# Interface replacements in a minibinder against a cystatin domain-containing protein

Target, a cystatin domain-containing protein from Pseudomonadota: MSNNNIPGGWTAFNFDLTPEAQKVFKEAVNLVGATYTPIAFATQVVAGTNYSFLSKVQAVVPNAQLRVVKVHIHQPLQGQPHITQIIDIQP

Starting minibinder: SIEKFKSKKELIKAIKDIMKEYPNNSDFILKLIKKGIKKLEKNGTEIIIELYDKDAKLGTILQVILDKDGNFYIRRGGNDLLSKDEFLKLIQ

Here is the predicted structure of the unmutated complex.
């Protein structure tokens, strides 16, 4: 276990989405207008857990191109996880 | 910007007005938004709504929350999302 009171390092991206990561993504990504499909995740131990998800995004509109984004989510020690940032990933 | 609404009827009207700016949205999207508002009423989890422009590019993001007094709020912004707690602090 790394740093409880100091930002820890990020894990490598894991392409095997654990049940815990899937639950966090599902709870935090309460979103209308596009379908977000998680591909991989990394974590960082803080007061709680920070998640970095690599995600596909398909807008629910005609002719939308599939996008890839990074979704940052904070899971506090108590309470619901929430999205802190959505970062577009350019080729 | 943050707007306050005292009723679900006013909230839905405001969302419909915003959707007019993004003509590539359909009645299907509005049905999904209404389902999201029902979830918001049930468990208090904010809704994030992405509206896409005529070129199918992301036009705007709406964050919608409900406070403990029954007031609805829309924050209209970009990719800098506020947590529910941060959002509640701004409106207190």
């Amino acid at each position: 276990m790394s740093n409880n009171n100091i930002p820890g390092g990020w894990t490598a991206f894991n392409f095997d989405l654990t049940p815990e990561a899937q639950k966090v993504f599902k709870e935090a990504v309460n979103l209308v207008g596009a379908t977000y499909t998680p591909i991989a995740f990394a974590t960082q131990v803080v007061a709680g857990t920070n998640y970095s998800f690599l995600s596909k995004v398909q807008a629910v509109v005609p002719n939308a191109q599939l996008r890839v984004v990074k979704v940052h989510i904070h899971q506090p020690l108590q309470g619901q996880p929430h999205i802190t940032q959505i970062i577009d990933i350019q080729p | 910007s943050i707007e306050k609404f005292k009723s679900k009827k006013e909230l839905i009207k405001a969302i419909k007005d915003i959707m007019k700016e993004y003509p590539n949205n359909s009645d299907f999207i509005l049905k999904l938004i209404k389902k999201g508002i029902k979830k918001l009423e049930k468990n208090g989890t904010e809704i994030i709504i992405e509206l896409y422009d005529k070129d199918a590019k992301l036009g705007t993001i709406l964050q919608v929350i409900l406070d403990k007094d029954g007031n609805f709020y829309i924050r209209r912004g970009g990719n800098d999302l506020l947590s529910k707690d941060e959002f509640l602090k701004l409106i207190q």

All structures and binding effects here were predicted by a model, so experiments might show something different.

## I49F+Y52V

In the starting binder, the first incumbent, strand 2 residue I49 grazed target V32, while Y52 lay against target A34, A59 and V61 and hydrogen-bonded to R67. For predicted binding, I49F+Y52V was very harmful. The mutant could not be placed reliably, perhaps because valine lacks tyrosine's reach and hydroxyl.

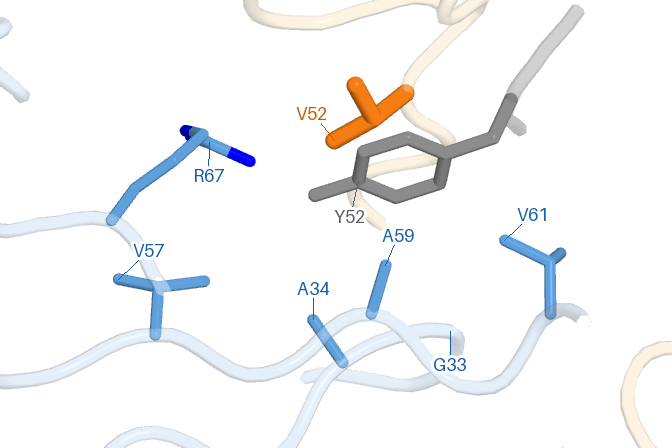
Y52V overlaid on the incumbent's pose, with the old side chain gray, the new one orange, and target residues including A34, A59, V61 and R67 blue. In every panel, a dashed line is a polar contact in that particular model; a bond that most other predictions lack is treated as absent in the text.

## L32V+E50F

Binder L32, in helix 2, touched target V32. On strand 2, E50 contacted target L31, hydrogen-bonded to Y36 and paired with V32's backbone. For this binder, L32V+E50F greatly hindered modelled binding. No dependable pose emerged, possibly because phenylalanine cannot reproduce glutamate's side-chain hydrogen bond.

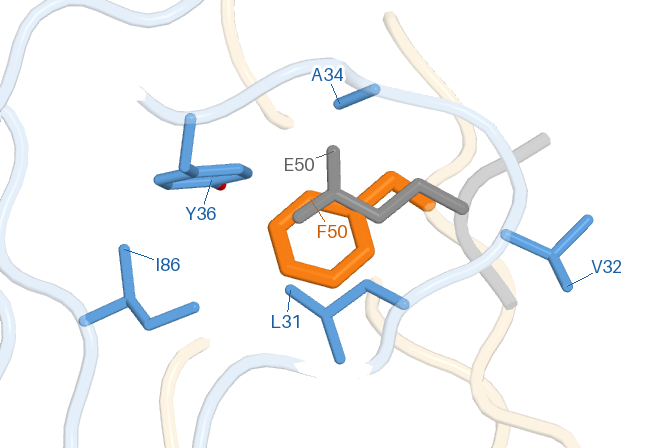
E50F beside target L31, V32 and Y36.

## K13E+I74F+N79K

Binder K13 (helix 1) and I74 (strand 4) had no lasting target contacts, and loop residue N79 brushed target Q85 and I86. Following K13E+I74F+N79K, the binder was predicted to bind far more weakly. Its placement was uncertain, leaving no contacts to explain the loss.

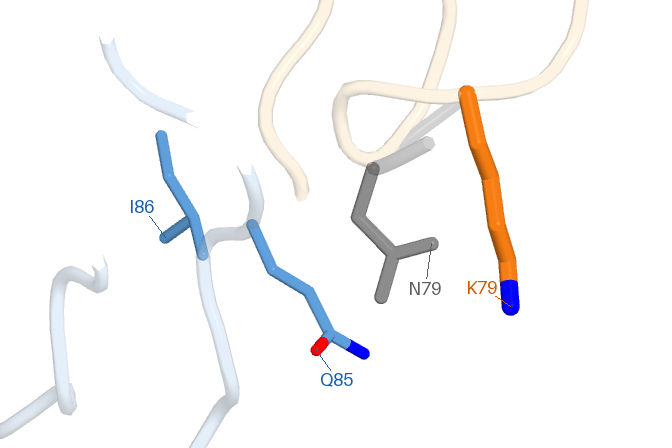
N79K overlaid on the incumbent's pose, near target Q85 and I86.

## I48E+E50D

Binder I48, on strand 2, rested on target L31 and paired with the backbone of N30 and V32, while E50 bonded to target Y36. Introducing I48E+E50D gave much looser computed binding. The pose shifted, breaking the bonds to target N30 and R67. D50 still reached target Y36, but its shorter side chain may have pulled the strand out of position.

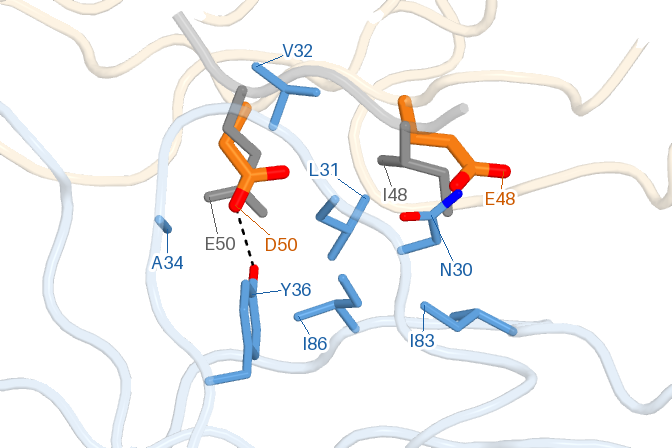
I48E+E50D with target N30, L31, V32 and Y36.

## L32V+E50T+A56I

Binder L32 met target V32, E50 met target L31 and Y36, and loop residue A56 met target A64. Upon L32V+E50T+A56I, the complex was predicted to form far less readily. No trustworthy arrangement was found. Threonine may have been too short to stand in for glutamate, though any of the replacements could have contributed.

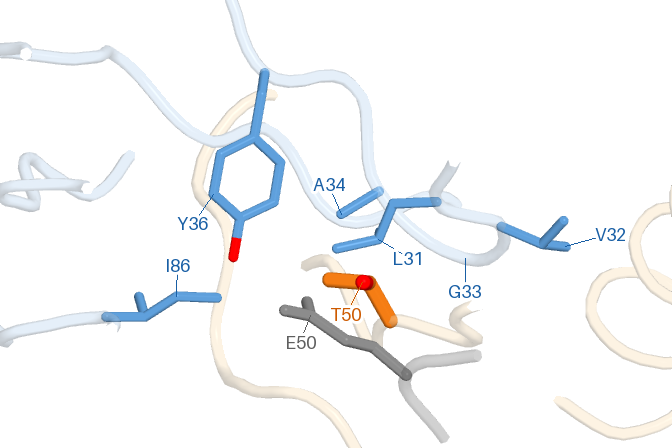
E50T overlaid on the incumbent's pose, near target L31, V32 and Y36.

## I48T+N79K

Binder I48 leaned on target L31, and N79 skimmed target Q85 and I86. The predicted outcome of I48T+N79K for target engagement was essentially no change, and the incumbent stayed. T48, branched like isoleucine, preserved the packing and backbone bonds, while K79 made no stable contact. This suggested that N79K alone had not caused the earlier triple mutant's loss.

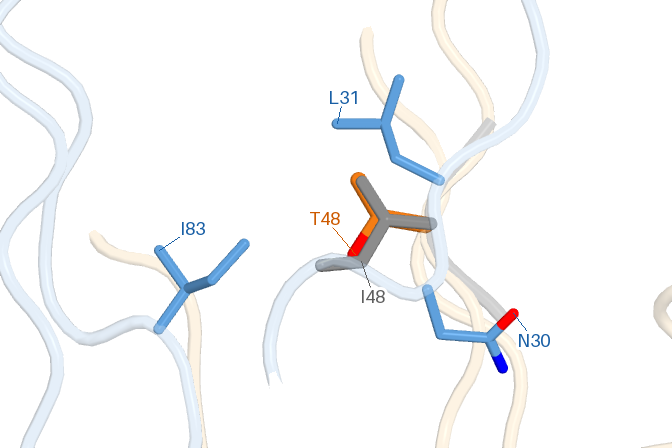
I48T with target N30, L31 and I83.

## I48Q+N79D

The same binder positions changed again, I48 beside target L31 and N79 near target Q85 and I86. For modelled binding, I48Q+N79D was harmful. Both new residues retained their predecessors' contacts, so the interface offered no clear explanation.

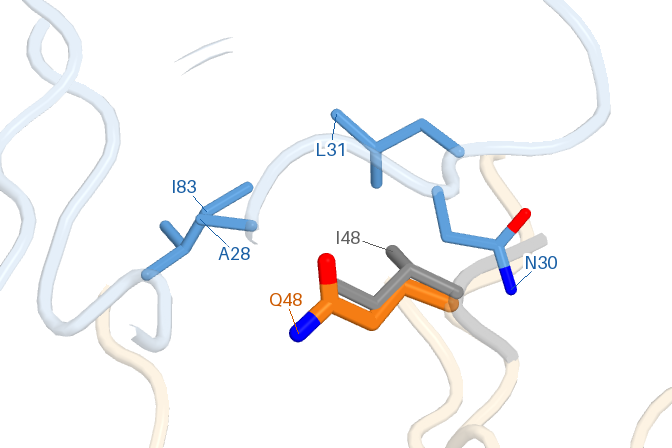
I48Q among target A28, N30, L31 and I83.

## T45N+A56T+L58W

In the binder's loops, T45 grazed target E27 and N30, A56 sat against target A64, and L58 brushed target R67. T45N+A56T+L58W severely hindered predicted binding. The mutant had no reliable pose; added bulk at positions 56 and 58 may have crowded the interface.

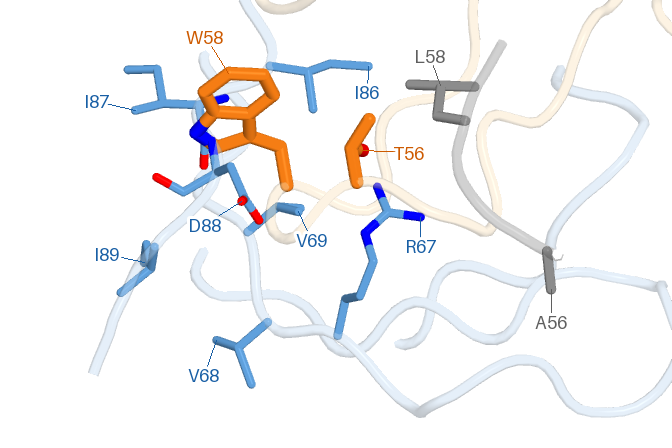
A56T+L58W overlaid on the incumbent's pose, near target R67, V69, I86 and D88.

## I29D+I48T+E50D

Binder I29, in helix 2, contacted target V60, while I48 and E50 ran alongside target N30 to V32. Following I29D+I48T+E50D, expected binding was far weaker. In a shifted pose, D50 gained a salt bridge to target R67, but D29 left target V60 and Y52 lost target A59, V61 and its hydrogen bond. The new charge pair apparently could not make up for these losses.

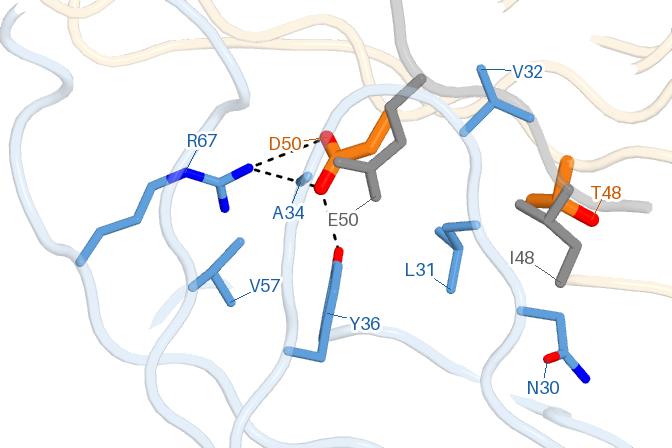
I48T+E50D with target L31, Y36 and R67.

## K39R+I48H

Binder K39, in helix 2, had no regular target partner, and I48 lay on target L31. Introducing K39R+I48H loosened predicted binding. H48 kept isoleucine's contacts and R39 only brushed target N30, leaving the loss unexplained.

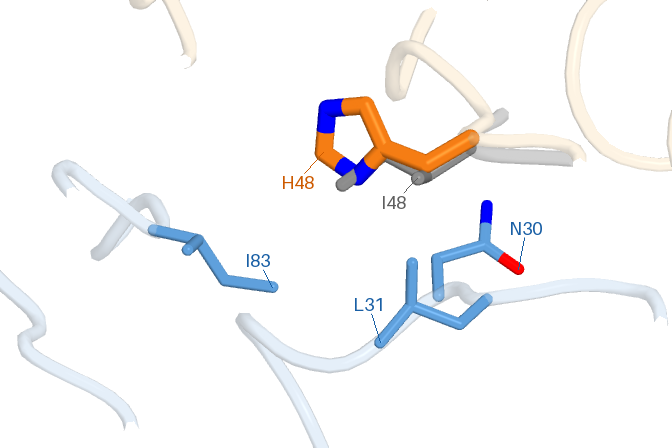
I48H beside target N30, L31 and I83.

## I48H+I61R

Binder I48 touched target L31, whereas I61, on strand 3, made no consistent contact. Upon I48H+I61R, the modelled complex formed more readily, and this mutant became the incumbent. H48 also reached target I83, and R61 settled against target I86 despite the like charge of target R67 nearby. Since the preceding mutant also carried histidine, arginine's long reach was the likelier source of the gain.

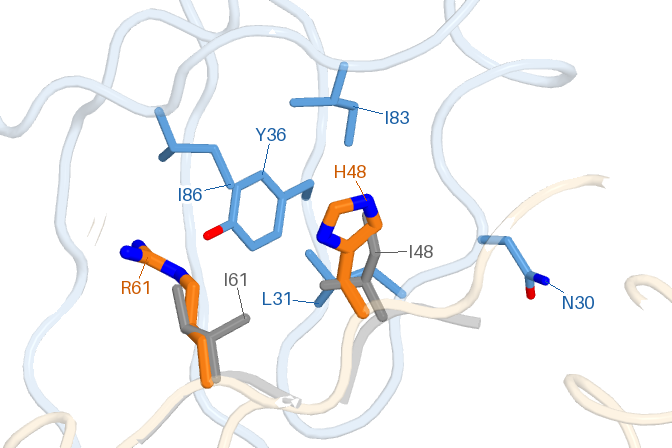
I48H+I61R with target L31, Y36, I83 and I86.

## E50D+L81I

Binder E50 contacted target L31 and Y36, and loop residue L81 covered target I83, T84 and I86. The computed outcome of E50D+L81I for engagement was a large loss. D50 kept its hydrogen bonds but lost its packing, and I81 held only target I83. Side-chain length and shape seemed to matter even with the chemistry conserved.

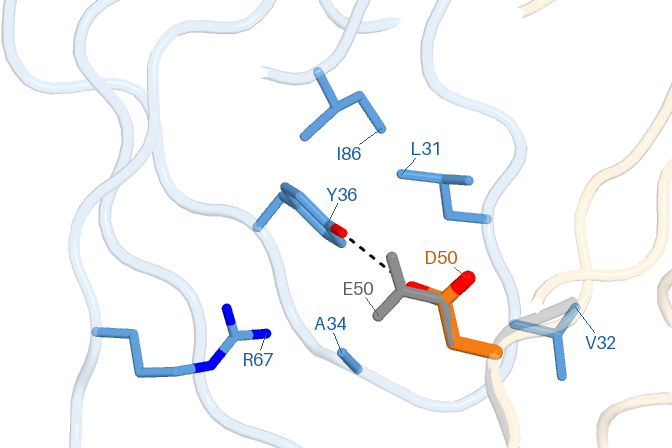
E50D near target L31, V32, Y36 and R67.

## I47K+A56G

Binder I47, on strand 2, lightly touched target N30, and A56 rested on target A64. For predicted binding, I47K+A56G was largely inconsequential, so it was not kept. K47 hydrogen-bonded to target N30 and E50 gained a salt bridge to target R67, but packing on target A64 and V32 faded. These changes may have cancelled out.

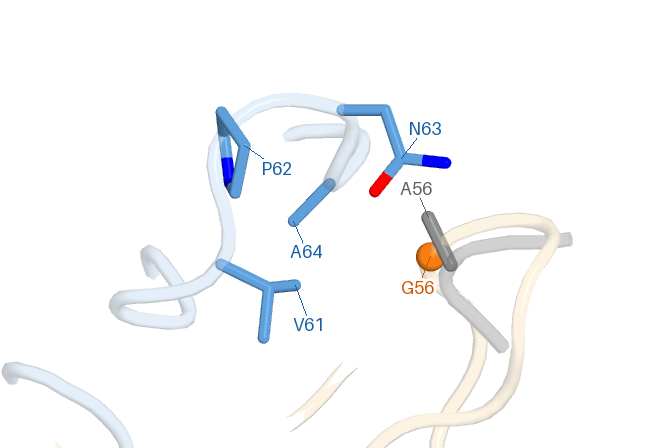
A56G beside target V61, P62, N63 and A64.

## N24F+R61A

Binder loop residue N24 grazed target V61, and R61 lay against target I86. For this binder, N24F+R61A hindered modelled binding. F24 gained packing with target V61 and P62, while A61 lost touch with the target. This again pointed to the value of arginine's reach, although its effect was not isolated.

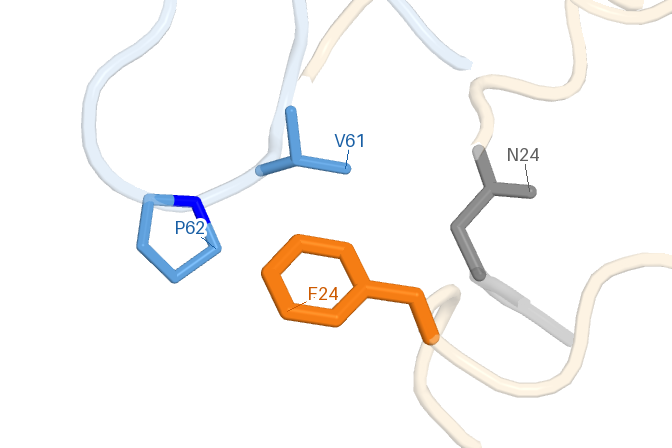
N24F with target V61 and P62.

## L32A+H48Y+D80K

Binder L32 met target V32, H48 met target L31 and I83, and loop residue D80 had no stable partner. Following L32A+H48Y+D80K, the mutant was predicted to bind more strongly and became the incumbent. A32 and Y48 maintained the existing contacts, while K80 reached target Q85. Lysine's longer side chain plausibly contributed.

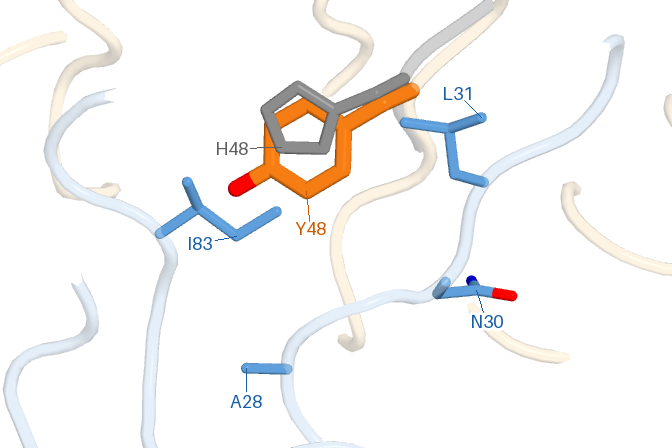
H48Y among target A28, N30, L31 and I83.

## E46I+Y48H

Binder loop residue E46 bonded through its backbone to target N30, and Y48 lay on target L31 and I83. Introducing E46I+Y48H gave tighter computed binding, and both replacements were carried forward. I46 kept the backbone bond, and H48 added a hydrogen bond to target N30's backbone. Histidine had not made that bond earlier, so any benefit may have depended on its neighbours.

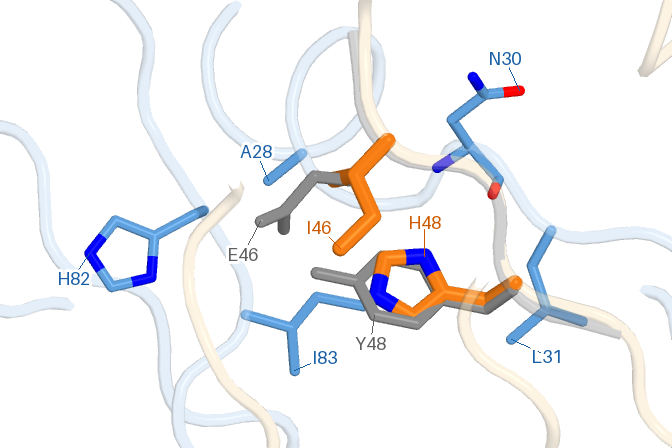
E46I+Y48H with target N30, L31, H82 and I83.

## A32L+S83T

Binder A32 now only skimmed target V32, and loop residue S83 contacted target H82. Upon A32L+S83T, the complex was predicted to form less readily. The larger side chains made the same contacts as before, so the cause remained unclear.

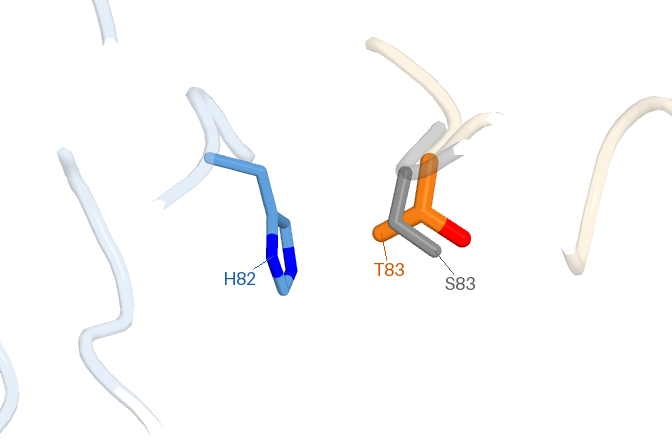
S83T beside target H82.

## N24G+Y52D+K80Q

Binder N24 touched target V61, Y52 spanned target A34, A59, V61 and R67, and K80 met target Q85. The predicted outcome of N24G+Y52D+K80Q for engagement was a large loss. Q80 kept its contact, but G24 scarcely reached target V61, and the backbone bonds to target N30 disappeared. D52 formed a salt bridge with target R67, probably a poor trade for the ring's nonpolar packing.

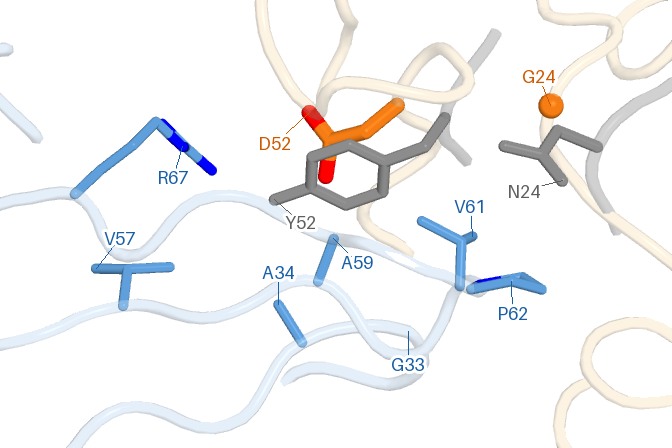
N24G+Y52D with target A34, A59, V61 and R67.

## What the predictions favored

The best design emerged from the E46I+Y48H mutant. It differed from the start by L32A+E46I+I48H+I61R+D80K and was predicted to bind far better, with a confidently modelled interface.

Its sequence: SIEKFKSKKELIKAIKDIMKEYPNNSDFILKAIKKGIKKLEKNGTIIHIELYDKDAKLGTRLQVILDKDGNFYIRRGGNKLLSKDEFLKLIQ

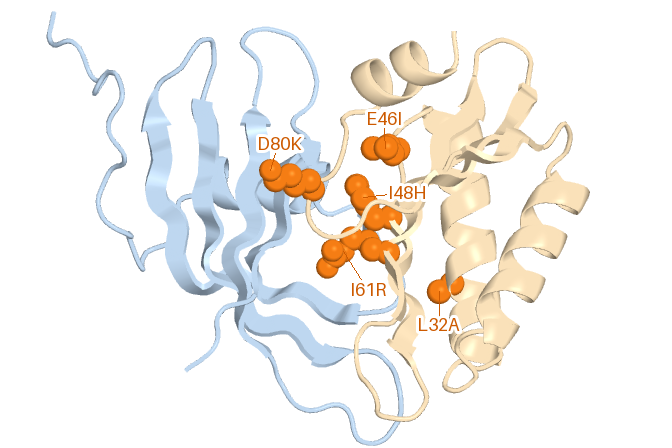
The final complex, with the target pale blue, the binder pale orange and side chains that differ from the start as orange spheres.

The predictions favored a binder strand paired with the backbone of target N30 and V32. On it, glutamate at 50 reached target L31 and Y36, and tyrosine at 52 covered the nonpolar patch of target A34, A59 and V61 while bonding to R67. Binder position 48 accepted several side chains that packed against target L31, with histidine's merit depending on context.

Around that strand, the preferred binder kept nonpolar I29 on target V60, a small residue at 56 near target A64, and L81 across target I83 and I86. Its long R61 and K80 side chains extended the interface over target I86 and Q85.

Because replacements always came in groups, single-position lessons remained inferences. Even so, every mutant that replaced binder E50 or Y52, or enlarged A56, fared far worse in the model, and new salt bridges did not rescue those that gave up the central packing.